# Mutating a helical minibinder against PTS glucose transporter subunit IIA

A histidine on a β-strand, ringed by hydrophobic side chains with acidic residues farther out, marks this site on PTS glucose transporter subunit IIA from Eubacteriales. The binder, an 88-residue miniprotein, covers it with two helices.

Target sequence: MGLFDKFIKITKEIPTQEVLTAYAEGELISIKNVNDPTFAEEILGRGVAIKPSKGELYAPVDGTVAMLFDTLHAIALTTEMGQEILLHIGIDTVELKGKYFSANVKVGQKVKAGELMIRFENEIIQELGFDLVIPMIVTNKEKFSSFQLEDPHTVKIGEKVMVVSK

Starting binder: QDDDDDDDDDLTEEERALREEEKRFTREVIRNIRKILEAFNDVSDDDDDDDDDDEEEKKARRRFYLKKLIQYIDELHRFRRRIRRLMQ

The two are predicted to dock like this:
């Protein structure tokens, strides 16, 4: 390996913008309409939320699984640009103690945008009375200069929902 | 007499106390969440070099803070739900 190849690897550019895509099929809504003050008041950071129509959670962006909660209702990703992304499946769903959830990924695993991460029994959980809204939060918002959020609408996997720029 | 203006006036002393306790608990949880988020961001922003042992310790500390953060979020959900059930 020559000095030229080593120099190129050292100077490889980190992205200055990352597109976050719909991590669930359903209704994109403003984070401020989530019935939970920790999300709605944006204390945790900038984000959006999706009311899912199917029980499948997909990666919104290329990254690495930083944390997967034991009850599988929450997952965190770290992106190449350094975003710290939290996805929380539903409100009070920790009460299910992992029942009706299954993980398709593990901590430390690299994921691609659109890759299935968690399955959950959407219909059963709703019949039990849980709100299944899924906030997506960039928890280290102060490291980025702009957040471009899409207006509420029906989304499919792969649709842009947020753009984050350094 | 039950105008829309009187809905809050119809709360019992016990219901008003529960409502105020919910507000206090919510503020306390939010303060703790802010502290955890600050600690989490400090670990992520650490100027540590490329030492592999330090990187694994940073990852473990980040997971610890993320787990605590989620635990507070979920504890707040549970507390608020319990209070609202008691007021019904």
């Amino acid at each position: 390996m020559g000095l030229f190849d080593k120099f190129i690897k050292i100077t490889k550019e980190i992205p200055t913008q990352e597109v976050l895509t719909a991590y669930a099929e359903g209704e994109l809504i403003s984070i401020k309409n989530v019935n939970d003050p920790t999300f709605a008041e944006e204390i945790l950071g900038r984000g959006v939320a999706i009311k899912p129509s199917k029980g499948e959670l997909y990666a919104p962006v290329d990254g690495t699984v930083a944390m997967l909660f034991d009850t599988l209702h929450a997952i965190a990703l770290t992106t190449e640009m350094g975003q710290e992304i939290l996805l929380h499946i539903g409100i009070d769903t920790v009460e299910l103690k992992g029942k009706y959830f299954s993980a398709n990924v593990k901590v430390g695993q690299k994921v691609k945008a659109g890759e299935l991460m968690i399955r959950f029994e959407n219909e059963i959980i709703q019949e039990l009375g849980f709100d299944l809204v899924i906030p997506m939060i960039v928890t280290n918002k102060e490291k980025f200069s702009s957040f471009q959020l899409e207006d509420p609408h029906t989304v499919k996997i792969g649709e842009k929902v947020m753009v984050v720029s350094k | 007499q039950d105008d829309d203006d009187d809905d809050d006036d119809d709360l019992t002393e016990e219901e008003r106390a529960l409502r105020e306790e919910e507000k206090r608990f919510t503020r306390e949880v939010i303060r703790n969440i802010r502290k955890i988020l600050e600690a989490f961001n400090d670990v992520s922003d650490d100027d540590d070099d490329d030492d592999d042992d330090d990187e694994e310790e940073k990852k473990a500390r980040r997971r610890f803070y993320l787990k605590k953060l989620i635990q507070y979020i979920d504890e707040l959900h549970r507390f608020r739900r319990r209070i609202r059930r008691l007021m019904q």

All structures and binding outcomes here are computed, and none has been measured. Each mutant is built from and compared with the reference, the best design so far. Mutated residues always belong to the binder.

1. The first mutant has asparagine in place of Arg62 and phenylalanine in place of Leu69, both in helix 2. The arginine forms a salt bridge with the target's Glu84, and the leucine rests on its Leu44. Predicted binding is far weaker, and no reliable complex emerges. Either the lost charge pair or the bulkier ring could be responsible.

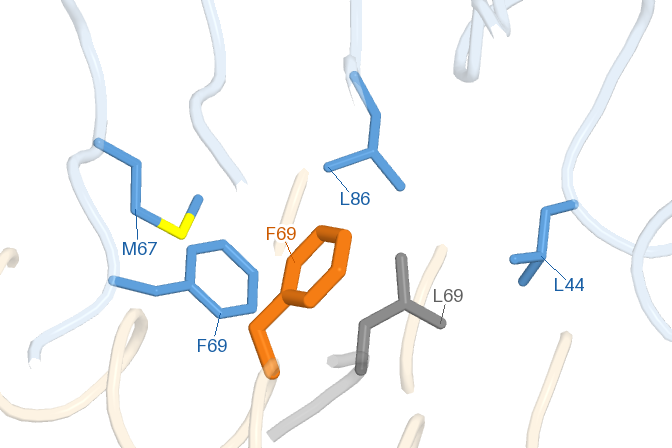
Phenylalanine in place of Leu69, near target Leu44, Met67, Phe69 and Leu86, with the old side chain gray, the new one orange and target residues blue. In every panel, a dashed line is a polar contact in that particular model; the text counts only contacts that most of the models share.

2. Valine goes in place of Ile70, which faces the target's Met67, Phe69, Ala74 and Leu86 from helix 2. This is predicted to improve binding and becomes the reference. Valine gives up Met67 but keeps the others, suggesting that a shorter branched side chain sits more comfortably in this hydrophobic patch.

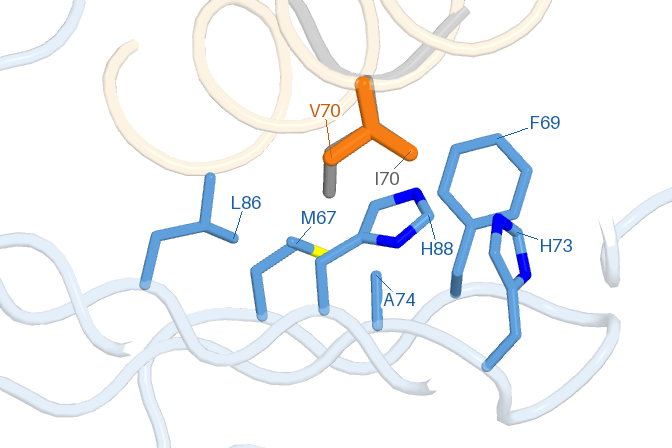
Valine in place of Ile70, beside target Met67, Phe69, Ala74 and Leu86.

3. Helix 1 takes methionine in place of Ile30 and leucine in place of Phe40; helix 2 takes aspartate in place of Arg62 and glycine in place of Leu69. On the target, Ile30 touches Ile43, Phe40 and Arg62 meet Glu84, and Leu69 touches Leu44. The set is predicted to impair binding severely, leaving the binder's placement uncertain. Aspartate may repel Glu84, and glycine both removes packing and tends to loosen helices.

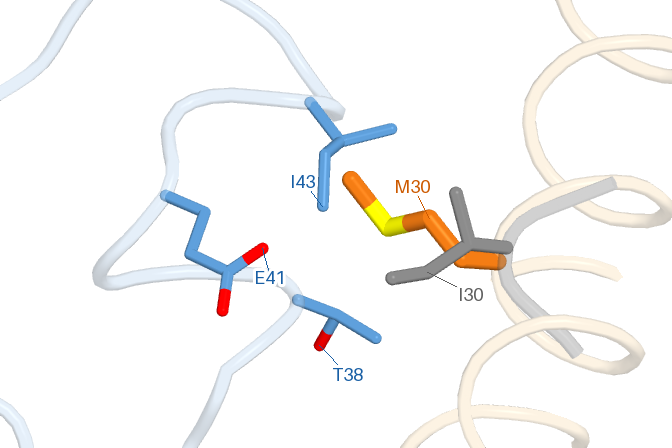
Methionine in place of Ile30, laid onto the reference pose near target Thr38, Glu41 and Ile43.

4. Next come alanine in place of Leu37, which touches the target's Leu44 from helix 1, and leucine in place of Arg78, which pairs with its Glu95 from helix 2. Predicted binding is much weaker. Alanine only grazes the target's Ile43, while leucine lies against its Asp92 and Glu95 without offering a countercharge. Both losses plausibly contribute.

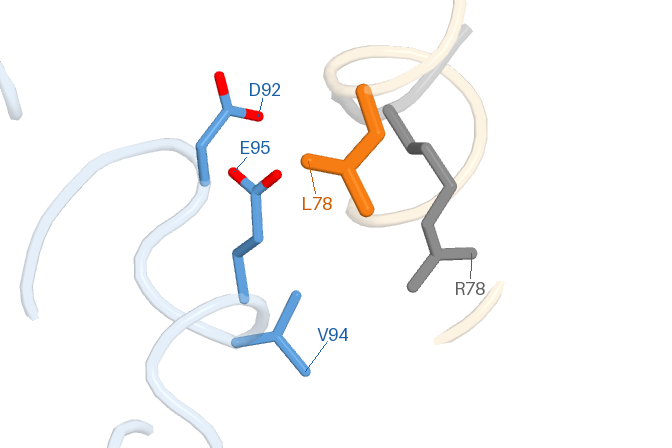
Leucine in place of Arg78, near target Asp92, Val94 and Glu95.

5. This mutant has asparagine in place of Thr12 and threonine in place of Phe40 in helix 1, with glutamine in place of Arg63 and glutamate in place of Lys67 in helix 2. Thr12 has no steady partner; Phe40 touches the target's Glu84, Arg63 its Met67 and Val107, and Lys67 its Met67 and Phe69. The combination is predicted to strengthen binding and is carried forward. Asn12 remains out of contact, Thr40 scarcely reaches Glu84, Gln63 keeps only Met67, and Glu67 keeps its predecessor's partners. These contacts do not explain the gain.

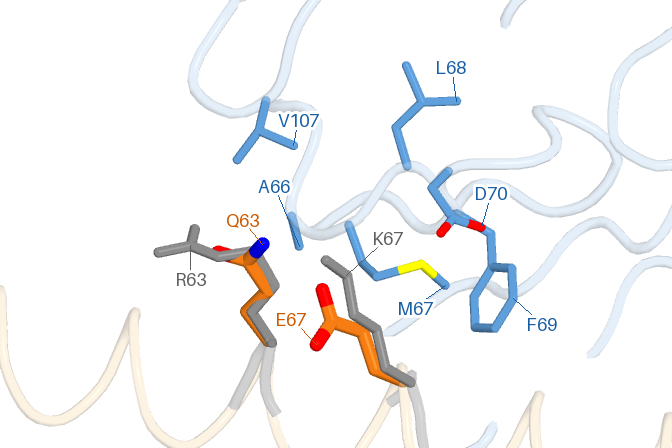
Glutamine in place of Arg63 and glutamate in place of Lys67, near target Met67, Phe69 and Val107.

6. Helix 2 receives valine in place of Arg62, the salt-bridge partner of the target's Glu84, and histidine in place of Arg80, which hydrogen-bonds to its Asn35 backbone and leans on Pro37. The pair is predicted to be deleterious. Valine hardly meets Glu84, and histidine keeps only Pro37. Polar links are lost at both ends of the interface, so blame cannot be assigned.

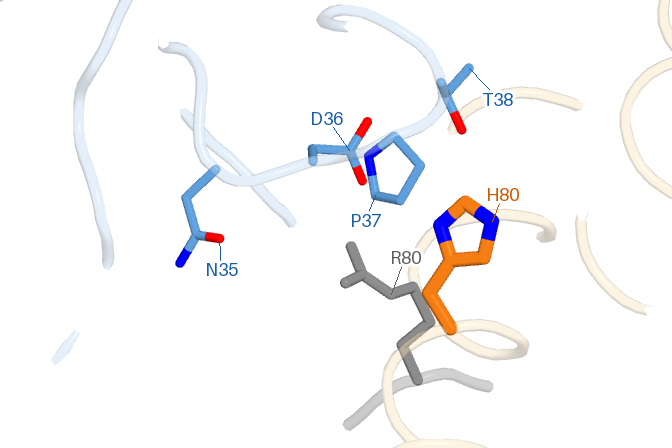
Histidine in place of Arg80, beside target Asn35, Asp36 and Pro37.

7. Histidine in place of Arg80 now accompanies leucine in place of His77, a helix 2 residue that hydrogen-bonds to the target's Asp36 and Asp92 backbone and touches Ile91. The result is predicted to be neutral, and the reference stands. Leucine settles against the target's Asp36, Thr38, Phe39 and Ile91, while His80 trades Asn35 for a hydrogen bond to Asp36. New packing and a relocated bond may offset the losses.

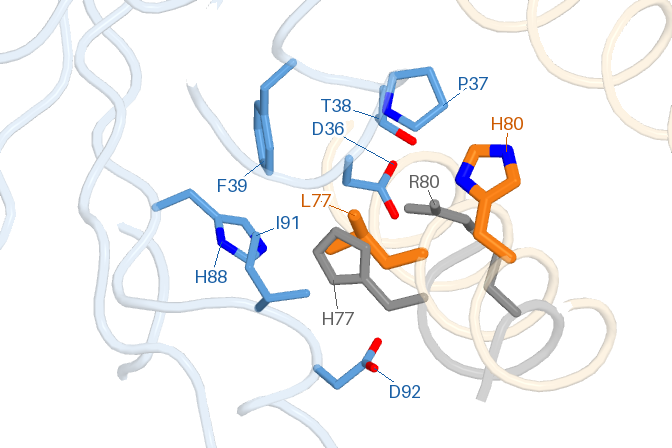
Leucine in place of His77 and histidine in place of Arg80, near target Asp36, Pro37, Phe39 and Ile91.

8. Leucine goes in place of Val70, which contacts the target's Phe69 and Ala74, and isoleucine in place of Leu76, which meets its Pro37 from helix 2. These mutations are predicted to weaken binding greatly, and no dependable arrangement is found. Leucine may overfill the space at 70, though the altered branching at 76 could also matter.

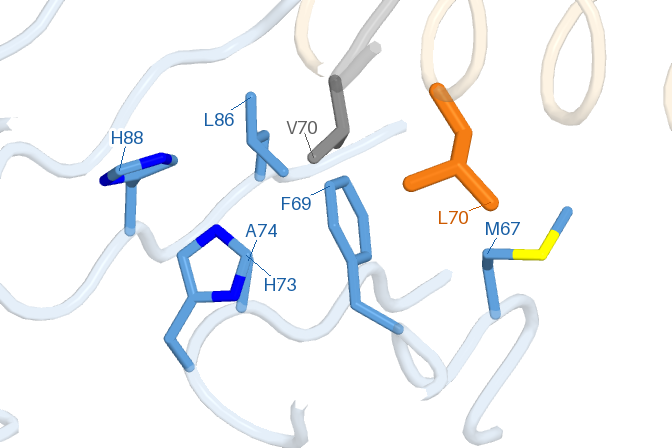
Leucine in place of Val70, near target Phe69, Ala74 and Leu86.

9. Here histidine stands in place of Leu37, methionine in place of Val70, asparagine in place of Arg78 and isoleucine in place of Arg80. The old residues touch, respectively, the target's Leu44; Phe69 and Ala74; Asp92, faintly; and Asn35 and Pro37. Predicted binding is far weaker, with no trustworthy docking. Crowding at 70 is again possible, but is not isolated.

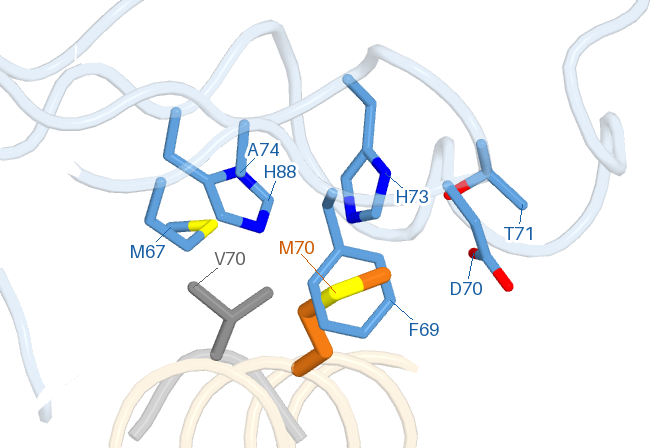
Methionine in place of Val70, laid onto the reference pose near target Phe69, His73 and Ala74.

10. Histidine in place of Arg80, the partner of the target's Asn35 and Pro37, is tested alone. It is predicted to impair binding. The ring retains Pro37 but loses the backbone hydrogen bond, and the binder's distant Arg62 loses its salt bridge. Histidine is probably too short to reach Asn35, and here it lacks the compensating bond to Asp36 seen in mutant 7.

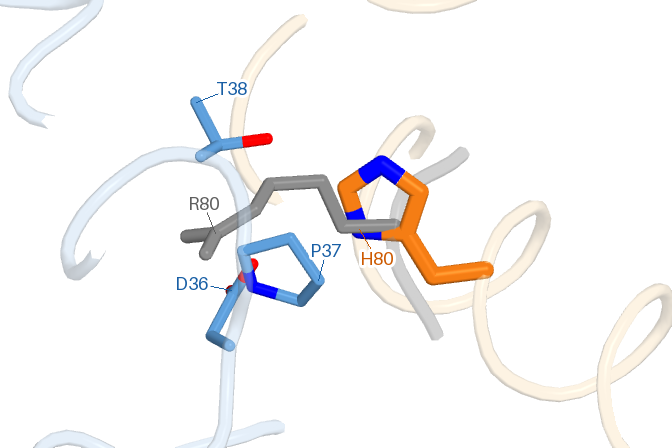
Histidine in place of Arg80, with the reference laid onto the new pose, near target Asp36, Pro37 and Thr38.

11. Arginine goes in place of Gln63, which touches the target's Met67, and phenylalanine in place of Leu69, which touches its Leu44. The mutant is predicted to be strongly deleterious and yields no credible complex. Earlier references accommodate Arg63, so suspicion falls on the ring at 69, shared with mutant 1.

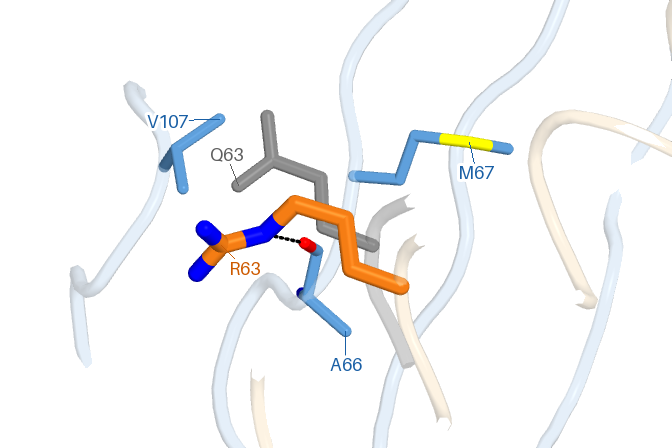
Arginine in place of Gln63, near target Ala66, Met67 and Val107.

12. The sole mutation is phenylalanine in place of Leu37, the helix 1 neighbor of the target's Leu44. Predicted binding is weaker. The ring finds no steady partner, and the binder's Ile33, Arg34 and Leu76 lose contact with the target's Thr38, Ile43 and Pro37, respectively. The extra bulk may shift how the helices sit.

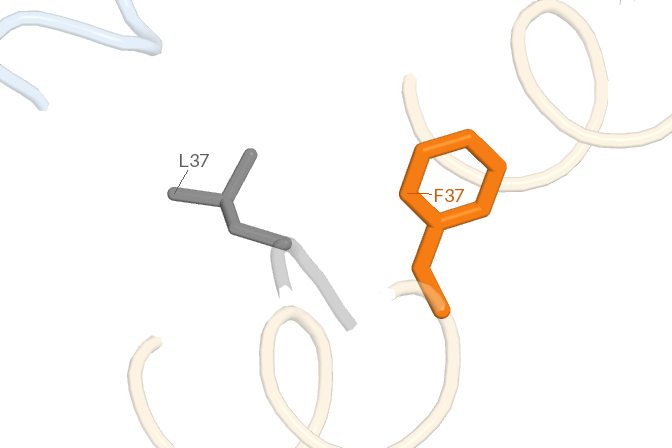
Phenylalanine in place of Leu37, with the reference laid onto the new pose and no target residue close enough to draw.

13. Tyrosine goes in place of both Arg62, paired with the target's Glu84, and Ile73, which nestles against its Phe39 and Leu44 from helix 2. This is predicted to weaken binding sharply, and the binding mode becomes uncertain. A large polar ring may not fit at the central position 73, although the change at 62 clouds that reading.

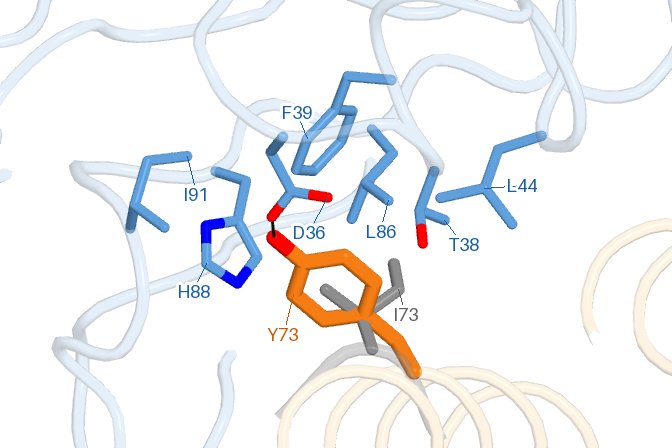
Tyrosine in place of Ile73, near target Phe39, Leu44, Leu86 and His88.

14. Arginine goes in place of Asn41, which touches the target's Glu142 from helix 1, and valine in place of Arg62, the partner of its Glu84. The pair is predicted to be beneficial and becomes the reference. Arg41 lies against Glu142 and Val62 against Glu84, while the binder's Tyr65 gains hydrogen bonds to the target's Glu84 and Thr139. Valine may make room for the tyrosine, and arginine may suit the acidic surroundings. Mutant 6 also has Val62 without gaining these bonds, so valine alone seems insufficient.

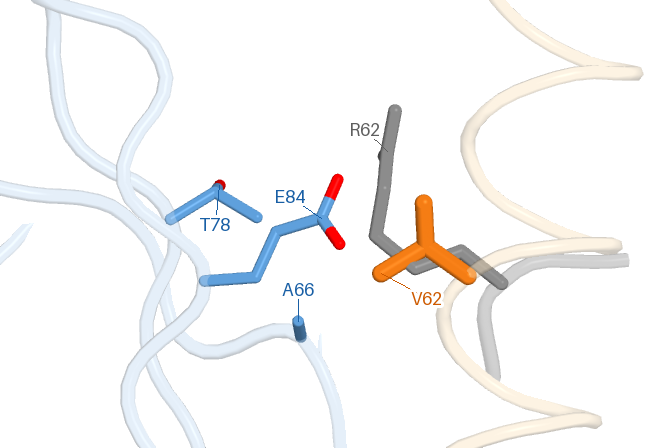
Valine in place of Arg62, near target Ala66, Thr78 and Glu84.

15. Aspartate goes in place of Arg41, beside the target's Glu142, and histidine in place of Arg80, now hydrogen-bonded to the backbone and side chain of its Asn35. Predicted binding is much weaker. Aspartate merely brushes the target's Lys143, and histidine touches only Pro37. Repulsion from Glu142 may compound the cost already predicted for His80.

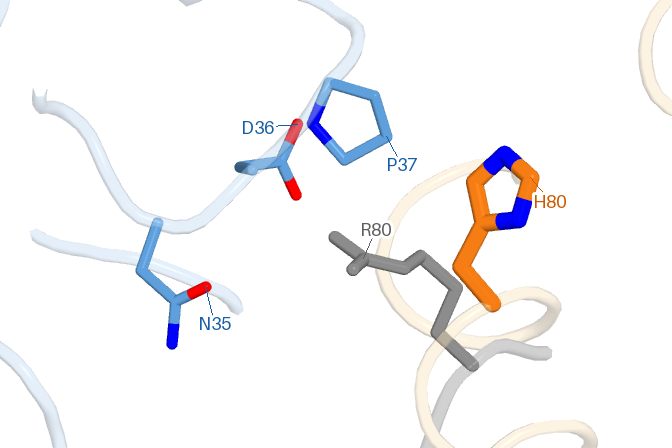
Histidine in place of Arg80, beside target Asn35, Asp36 and Pro37.

16. This mutant has threonine in place of Ile33 and lysine in place of Arg41 in helix 1, with valine in place of Leu76 and phenylalanine in place of His77 in helix 2. The old residues meet, respectively, the target's Thr38 and Leu44; Glu142; Pro37; and Asp36, Ile91 and Asp92. The set is predicted to impair binding greatly. Thr33 keeps only Leu44, Lys41 has no steady partner, and Val76 just skims Thr38. Phe77 reaches the target's Phe39 and His88 but cannot hydrogen-bond, and the binder's Tyr65 leaves Glu84. The ring's added packing apparently cannot repay these losses.

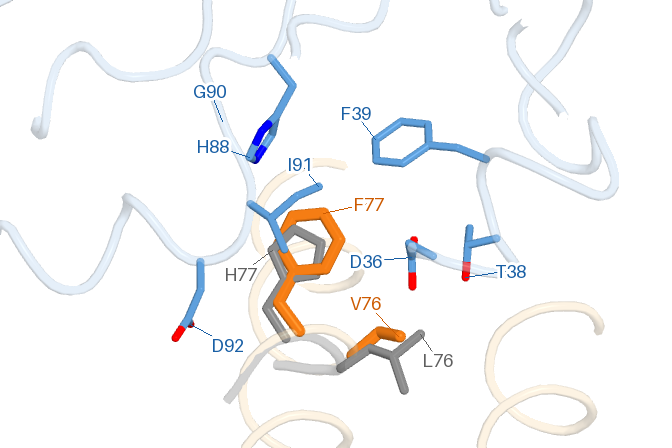
Phenylalanine in place of His77 and valine in place of Leu76, near target Asp36, Thr38, Phe39 and His88.

The best design is mutant 14, which also carries the mutations of mutants 2 and 5. Its modelled interface is confident, and its predicted binding is far stronger than that of the starting binder.

Final binder: QDDDDDDDDDLNEEERALREEEKRFTREVIRNIRKILEATRDVSDDDDDDDDDDEEEKKARVQFYLEKLVQYIDELHRFRRRIRRLMQ

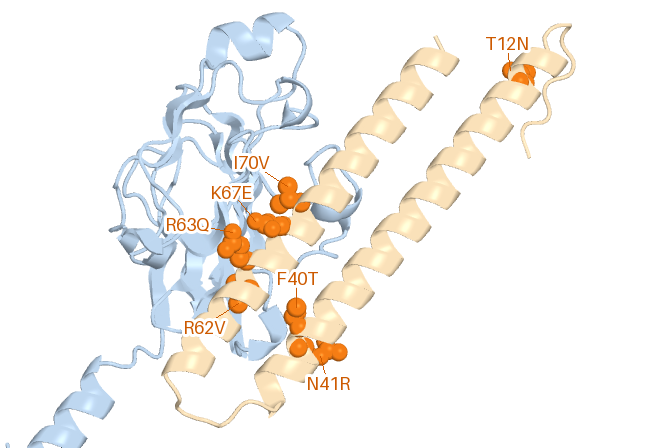
The final complex, with the target pale blue, the binder pale orange and side chains that differ from the start as orange spheres.

For this target, the predictions favor modest aliphatic side chains at the center of helix 2: Leu69 on the target's Leu44, Val70 on its Phe69, Ala74 and Leu86, and Ile73 on its Phe39, Leu44 and His88. The binder's Ile30, Ile33, Leu66 and Leu76 extend this packing. Its Asp74 hydrogen-bonds to the target's His73 and His88, but is never varied.

Around that center they favor polar residues with reach: Arg80 to the target's Asn35, Arg81 to its Asp92 and Glu95, Tyr65 to its Glu84 and Thr139, and Arg41, paired with Val62, beside its Glu142. His77 bonds to the target's Asp36, though leucine there is tolerated alongside His80. The clearest mutations to avoid are phenylalanine at 37 and histidine alone at 80. The predictions also disfavor rings at 69 or 73, longer side chains at 70 and acids at 41 or 62, though that evidence comes mostly from combined mutations.